Editing a nanobody against a Sphingomonas acyl carrier protein

The surface this nanobody covers is a mostly helical face of an acyl carrier protein from an unclassified Sphingomonas, with a hydrophobic strip of leucine and methionine ringed by acidic side chains. All structures and binding effects described here are calculated, and only experiments could confirm them.

Target sequence: MIARQWLEESTVSILGCDPAKVTDSAELERDLGADSLDFLEIFMTAEDHFKIEIADDELTSVKSFGQAVALIESKVAPE

Starting nanobody: QVQLQESGGGLVQAGGSLRLSCAASGNIDYFRVAGWYRQAPGKEREFVAAINWRGITGYADSVKGRFTISRDNAKNTVYLQMNSLKPEDTAVYYCASDGKRYWGQGTQVTVSS

The two are predicted to dock like this:
């Protein structure tokens, strides 16, 4: 499954950050420089791309890139 | 494409309030995530507030508790209610959407002491 690679490329594209810094422990806001609009955009584009729906409480619990990947993978894997 | 038009700026005394509007036209799919940024003279543009289509919001620390972002999806409009205004809030306020790919022309907010 290529969800991680796609999400990494999307995050780098939206944030304009160094791809080398997009590690599982990197926090989107604290470490990668996302503001709240960036954060909301990253997940909206993932929902569109993977044809998934992320609940509001799931979204607000995500801080790190690794958590984002795990959330997306949990929604895509049943397919 | 989406077009964004800000309104509601003006001159207000410190402690006062203003409400900004950002009306979207065109392809409203590009307005599902939107927000406000501001730029004071000689400074870089900075984040103020954002909202998604479901009403989840985020704020810069400098405005939390004073500013409220909201939206009316029937009117394709996002609002910024600015209370307890300070002179440091003086800036041109810009509406942005779709990952900061679309911007309005800006509306001036001036807060006098």
């Amino acid at each position: 499954m290529i969800a991680r690679q796609w999400l990494e490329e999307s995050t780098v594209s939206i944030l304009g950050c160094d791809p080398a810094k997009v590690t599982d422990s990197a926090e989107l806001e604290r470490d990668l420089g996302a503001d709240s609009l960036d954060f909301l955009e990253i997940f909206m584009t993932a929902e569109d791309h993977f044809k998934i729906e992320i609940a509001d409480d799931e979204l607000t619990s995500v801080k790190s890139f690794g958590q984002a990947v795990a959330l997306i993978e949990s929604k895509v894997a049943p397919e | 494409q989406v077009q964004l038009q800000e309104s509601g700026g003006g001159l207000v005394q410190a402690g006062g309030s203003l409400r900004l509007s950002c009306a979207a036209s065109g392809n409203i799919d590009y307005f599902r995530v939107a927000g406000w940024y501001r730029q004071a003279p000689g400074k870089e543009r900075e984040f103020v507030a954002a909202i998604n289509w479901r009403g989840i919001t985020g704020y810069a620390d400098s405005v939390k508790g004073r500013f409220t972002i909201s939206r009316d999806n029937a009117k394709n409009t996002v609002y910024l209610q600015m209370n307890s205004l300070k002179p440091e809030d003086t800036a041109v306020y810009y509406c942005a959407s779709d990952g900061k790919r679309y911007w309005g022309q800006g509306t001036q907010v001036t807060v006098s002491s």

Numbering runs sequentially along each chain, rather than following an antibody scheme. Initially, the binder's Val33 and Ala50 rest against the hydrophobic strip, while its Arg32, Arg54, Lys100 and Arg101 form salt bridges with the surrounding acids. Each round edits the baseline, the best design so far.

Round 1. A34Y enlarges a CDR1 alanine that only grazes the target's Leu37. The variant comes out far behind in the prediction. No reliable binding pose emerges, perhaps because this position lacks room for a ring.

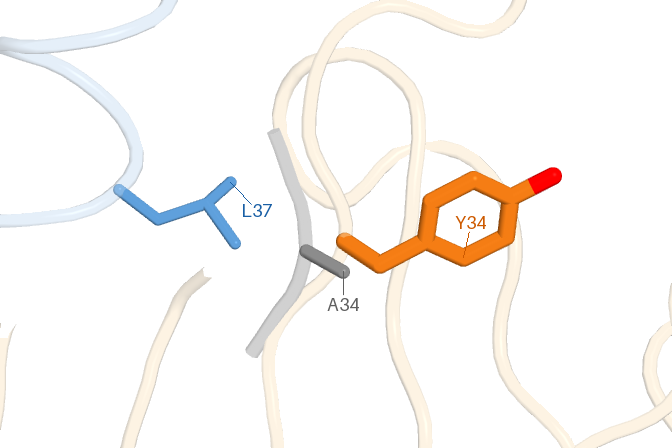
A34Y beside the target's Leu37, with the old side chain gray, the new one orange and target residues blue. The close-ups each come from a single predicted structure, whose polar contacts are dashed; some don't hold up in repeat predictions, and the text doesn't count them.

Round 2. R32N/G35F/I51Y replaces an arginine that lies against the target's Met44 and pairs with its Asp48, plus residues that brush its Leu37 and Leu40. This is expected to be a much weaker binder, with no dependable pose. Lost charge and added bulk are both plausible causes.

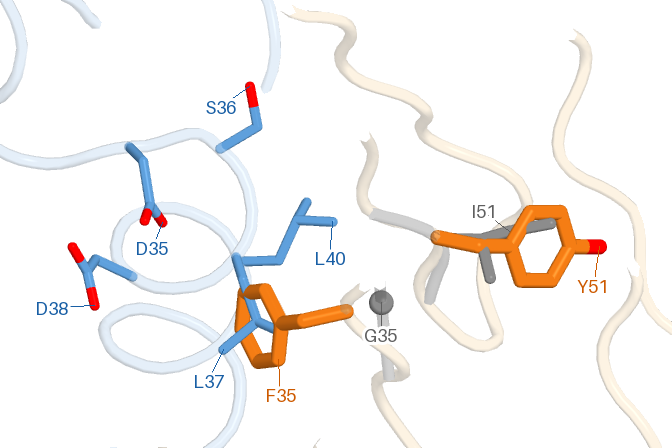
G35F and I51Y laid onto the baseline pose, near the target's Asp35, Leu37 and Leu40.

Round 3. V33Y/G58N/K100P changes a valine nestled against the target's Leu37, Leu40 and Met44, a glycine near its Ser36, and a lysine paired with its Asp35 and Asp38. The prediction puts it far behind and cannot place it confidently. Tyrosine may crowd the strip, and proline cannot form salt bridges.

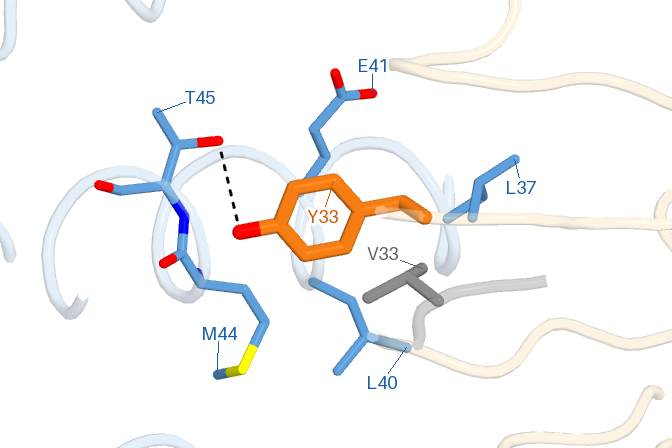
V33Y among the target's Leu37, Leu40, Glu41 and Met44.

Round 4. N52R replaces a CDR2 asparagine resting on the target's Leu40. It comes out ahead in the prediction and becomes the baseline. Arg52 keeps that contact, reaches the target's Leu59, forms salt bridges with its Glu47 and Asp56, and hydrogen-bonds to its Ile54 backbone. The binder's Arg54 gives up those same polar contacts, so the benefit probably comes from making them from a better position, with added hydrophobic packing.

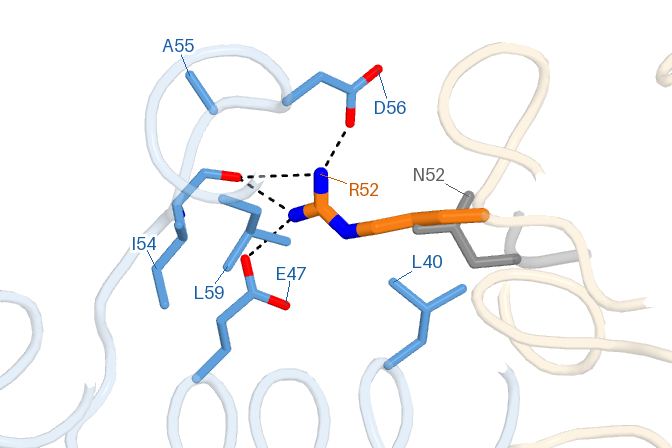
N52R with the target's Leu40, Glu47, Ile54, Asp56 and Leu59.

Round 5. G99Y adds a ring in CDR3, where glycine lightly touches the target's Leu37, Glu41 and Met44. A much weaker binder is expected. The pose is uncertain, leaving no contacts to explain why.

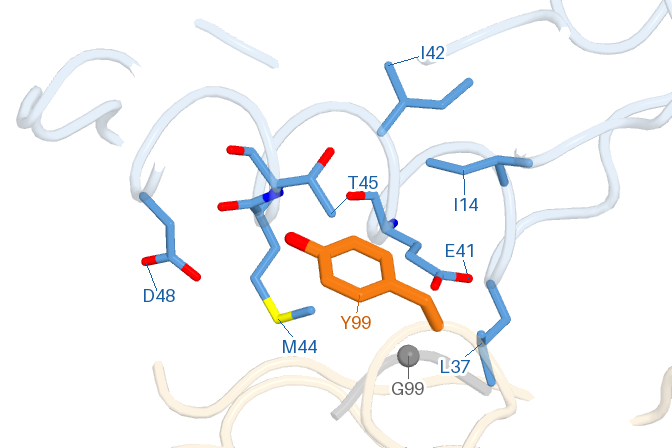
G99Y laid onto the baseline pose, near the target's Ile14, Glu41, Met44 and Thr45.

Round 6. I56T/G58R/G99S changes a CDR2 isoleucine lying against the target's Leu40, Asp56, Leu59 and Thr60, and glycines near its Ser36 and Glu41. The design falls far behind in the prediction. Thr56, Arg58 and Ser99 make polar contacts with the target's Asp56, Glu29 and Glu41, respectively, but Thr56 no longer reaches its Leu59 or Thr60, and Arg52 leaves its Leu40. The new bonds may not repay the lost packing.

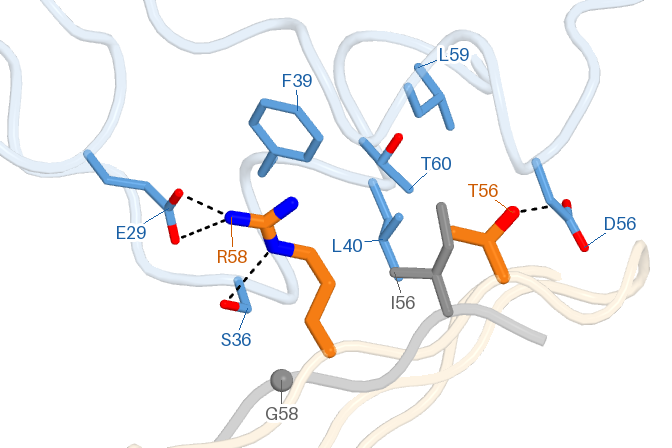
I56T and G58R with the target's Glu29, Ser36, Leu40 and Asp56.

Round 7. D98Y replaces a CDR3 aspartate at the fringe of the target's Glu41 and Met44. It is expected to bind much more weakly. Tyr98 leans on that methionine and hydrogen-bonds to the target's Asp48, while the binder's Phe47 loses the target's Leu37. These changes do not readily explain so large a drop.

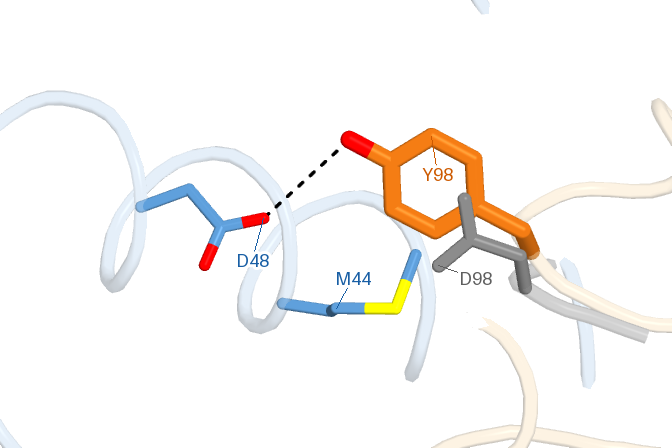
D98Y beside the target's Met44 and Asp48.

Round 8. G35V/A50Y/G55K enlarges an alanine set against the target's Ser36 and Leu37, and glycines skimming its Leu37 and Asp56. The variant lands far behind in the prediction, without a trustworthy pose. Crowding around the target's Leu37 is one possibility.

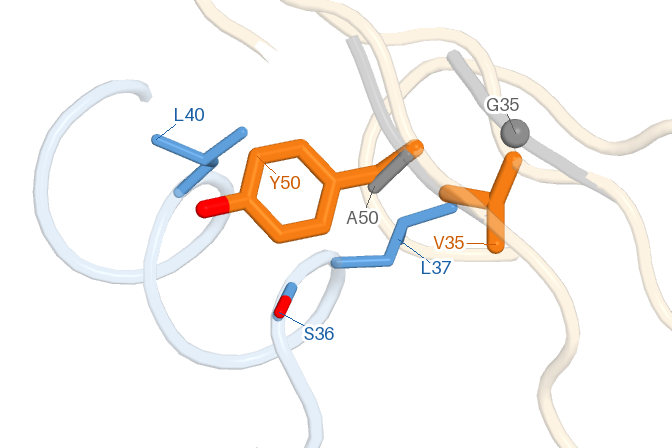
A50Y and G35V laid onto the baseline pose, by the target's Ser36, Leu37 and Leu40.

Round 9. V33I adds one carbon to the valine facing the target's Leu37, Leu40 and Met44. The result is expected to be a weaker binder. Ile33 keeps these contacts and adds the target's Glu41, but the binder's Phe47 and Lys100 lose their hold on the target's Leu37. Even a little extra volume seems to disturb this fit.

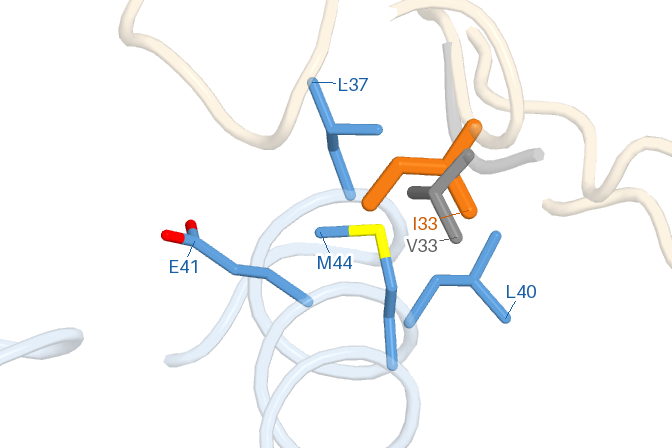
V33I against the target's Leu37, Leu40, Glu41 and Met44.

Round 10. R32I/A50V/R52Y replaces the arginines paired with the target's Asp48, Glu47 and Asp56, and the alanine against its Ser36 and Leu37. This combination comes out far behind in the prediction, and its placement is unresolved. Stripping positive charge from a binder facing such an acidic surface is a likely contributor.

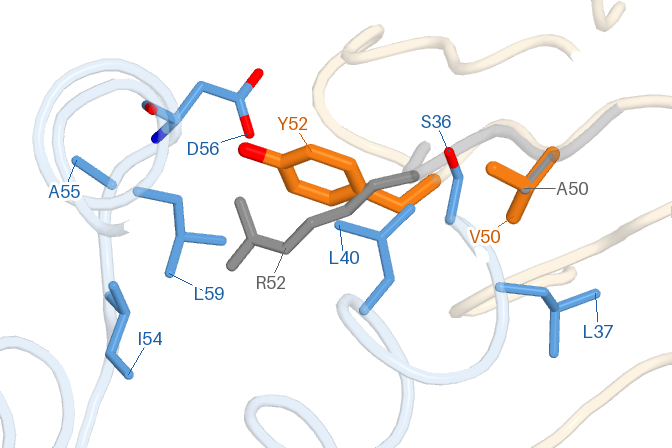
R52Y and A50V laid onto the baseline pose, near the target's Leu37, Leu40 and Asp56.

Round 11. I56N makes polar the side chain covering the target's Leu40, Asp56, Leu59 and Thr60. Binding is expected to be much weaker, and no convincing pose is found. This lone edit suggests that the position needs a hydrophobic residue, consistent with round 6.

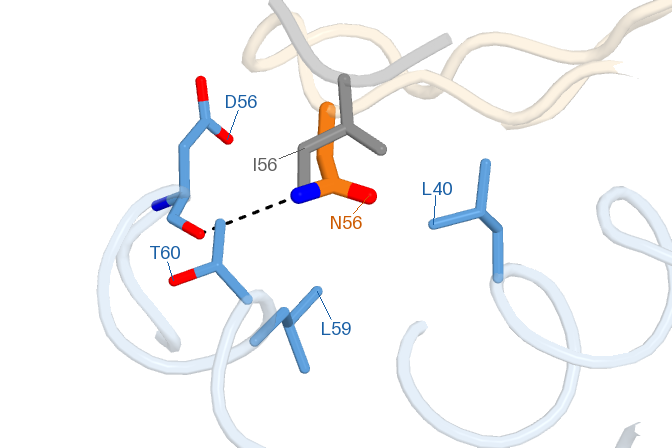
I56N near the target's Leu40, Asp56, Leu59 and Thr60.

Round 12. G35A/G55Y/G99A gives side chains to glycines that graze the target's Leu37, Asp56, Glu41 and Met44. The prediction leaves it far behind, with no settled pose. Tight spaces or backbone shapes that suit glycine could be responsible, but no single edit can be blamed.

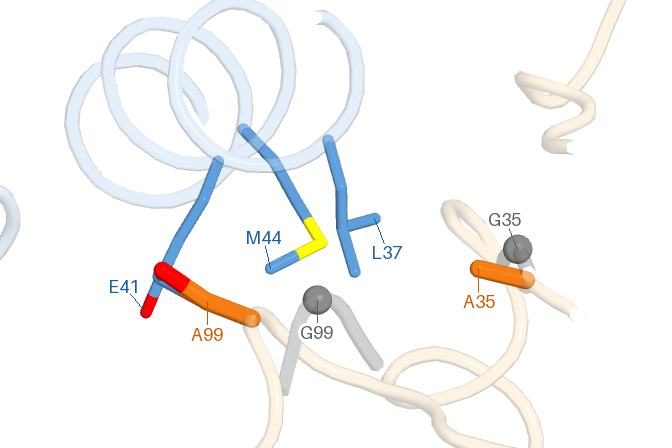
G99A and G35A near the target's Leu37, Glu41 and Met44.

Round 13. I56L/T57A/G99Y changes the isoleucine over the target's Leu40 and Leu59, a threonine with no steady contact, and the glycine by its Glu41. The variant is expected to be a stronger binder, and all three edits carry forward. Leu56 still covers both leucines and adds a backbone hydrogen bond to the target's Asp56, while Ala57 makes no lasting contact. Tyr99 lies against the target's Ile14, Glu41 and Met44, hydrogen-bonding to its Thr45 and, through the backbone, to its Glu41. Since G99Y alone fared badly in round 5, the gain appears to depend on the combination.

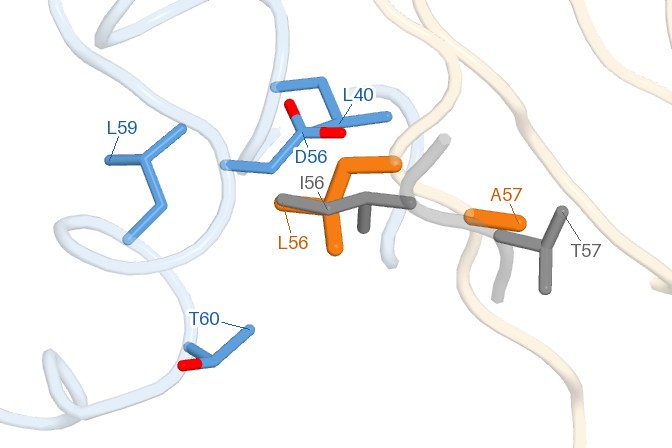
I56L and T57A with the target's Leu40, Asp56, Leu59 and Thr60.

Round 14. A50W/L56K/Y99W alters the residues contacting the target's Ser36 and Leu37, its Leu40 and Leu59, and its Ile14 and Thr45. It finishes far behind in the prediction and has no credible pose. Tryptophan may overfill either site, and lysine puts charge near the leucines.

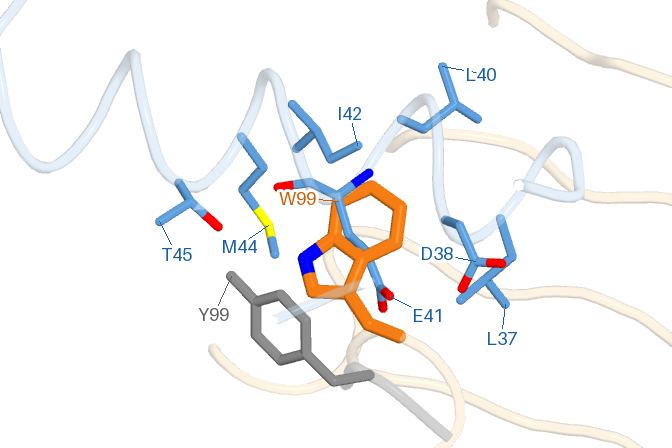
Y99W laid onto the baseline pose, near the target's Glu41, Met44 and Thr45.

Round 15. R32F/W53K/S97N replaces the arginine paired with the target's Asp48, a CDR2 tryptophan against its Met44 and Glu47, and a serine grazing its Glu41. The expected result is a much weaker binder. Phe32 keeps the target's Met44 but loses the salt bridge, Lys53 finds no steady partner, and Asn97 remains peripheral. Losing both the ion pair and the tryptophan's packing probably contributes.

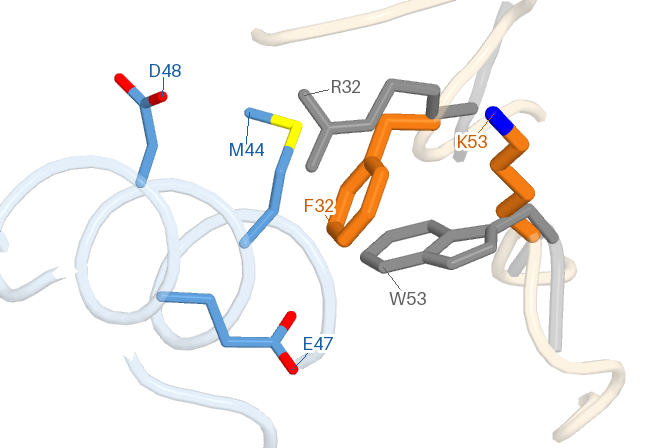
R32F and W53K with the target's Met44, Glu47 and Asp48.

Round 16. L56I/D98G/Y99A changes the leucine on the target's Leu40 and Leu59, an aspartate whose backbone bonds to its Glu41, and the tyrosine reaching its Ile14, Met44 and Thr45. The design comes out far behind in the prediction. Ile56 loses the target's Leu40 and the backbone bond to its Asp56, Gly98 loses its hydrogen bond, and Ala99 retains only the target's Glu41. The reduced coverage likely explains the drop.

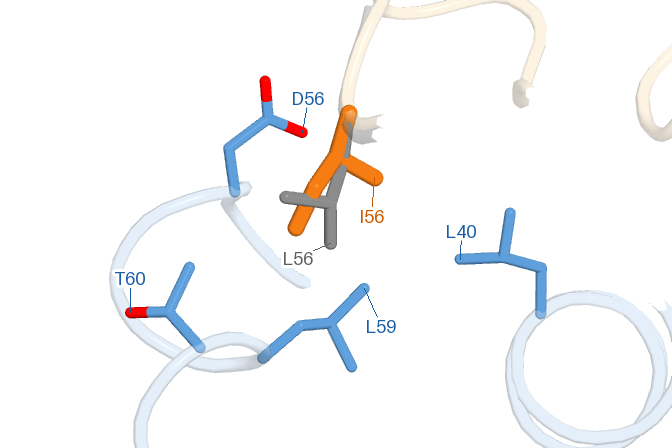
L56I beside the target's Leu40, Asp56, Leu59 and Thr60.

Round 17. D98Y, now next to Tyr99, replaces the aspartate whose backbone bonds to the target's Glu41. It comes out ahead in the prediction and joins the baseline. Tyr98 makes the same bond, so the contacts do not explain the gain. Removing a negative charge near an acidic surface may help, but round 7 shows that any benefit depends on the rest of the design.

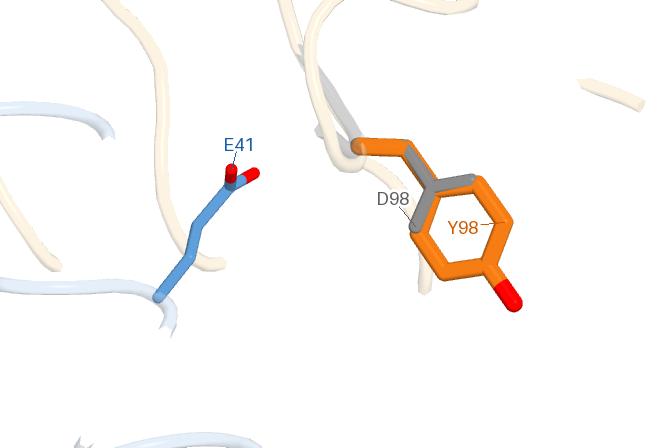
D98Y beside the target's Glu41.

Round 18. R32K/V33T/G35K edits CDR1 at the arginine paired with the target's Asp48, the valine on its hydrophobic strip, and the glycine near its Leu37. A far weaker binder is expected, with the pose left in doubt. Lys32 preserves the charge, but the other edits may bring too much polarity or bulk to the strip.

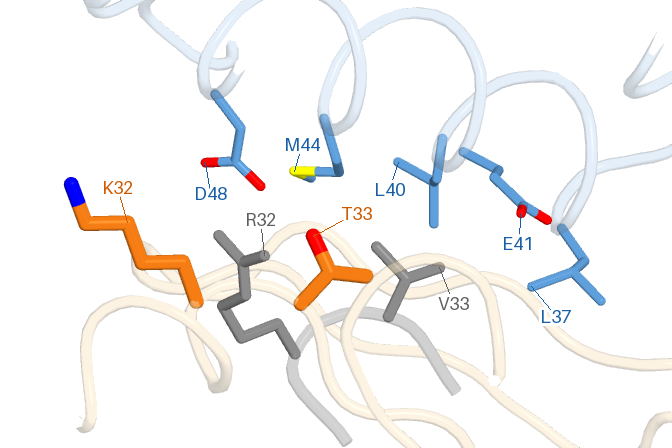
V33T and R32K near the target's Leu37, Leu40, Met44 and Asp48.

Round 19. G55R replaces a CDR2 glycine that just brushes the target's Asp56. The variant comes out behind in the prediction. Arg55 forms no salt bridge and stays marginal, so it may cost the loop a useful glycine for no return.

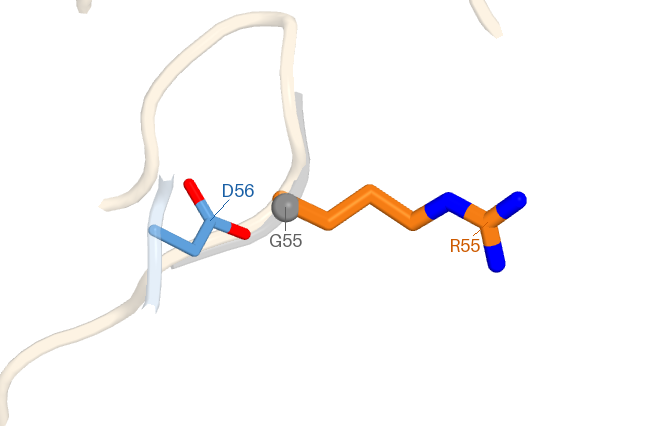
G55R near the target's Asp56.

The best design is the baseline from round 17, carrying N52R/I56L/T57A/D98Y/G99Y. It has a confidently modelled interface and is expected to be a much stronger binder than the starting nanobody.

Final nanobody: QVQLQESGGGLVQAGGSLRLSCAASGNIDYFRVAGWYRQAPGKEREFVAAIRWRGLAGYADSVKGRFTISRDNAKNTVYLQMNSLKPEDTAVYYCASYYKRYWGQGTQVTVSS

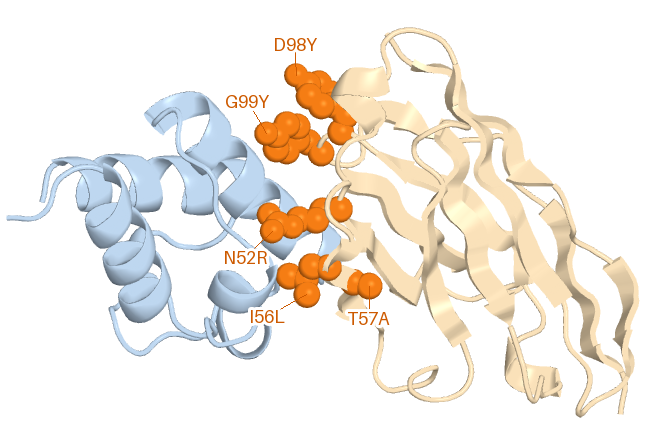
The final complex, with the target pale blue, the binder pale orange and side chains that differ from the start as orange spheres.

Against this target, the predictions favor close hydrophobic cover of its Leu37, Leu40, Met44 and Leu59, supplied by the binder's compact Val33 and Ala50 and its aliphatic Leu56. Around that core they favor positive side chains that actually reach an acid: the binder's Arg32 to the target's Asp48, Arg52 to its Glu47 and Asp56, Arg54 to its Glu47, and Lys100 to its Asp35 and Asp38. The binder's framework Tyr37 and Phe47 also meet the target's Asp35. In CDR3, tyrosines at 98 and 99 suit the region around the target's Glu41, but only in context: 99 arrives with the Leu56 and Ala57 edits, and 98 helps after that.

The predictions argue against extra bulk at binder positions 33 and 34, a polar residue at 56, and arginine at 55. Designs that replace the binder's Arg32, Gly35 or Ala50 also fare badly, though always alongside other edits, so keeping those residues is a precaution rather than an established requirement.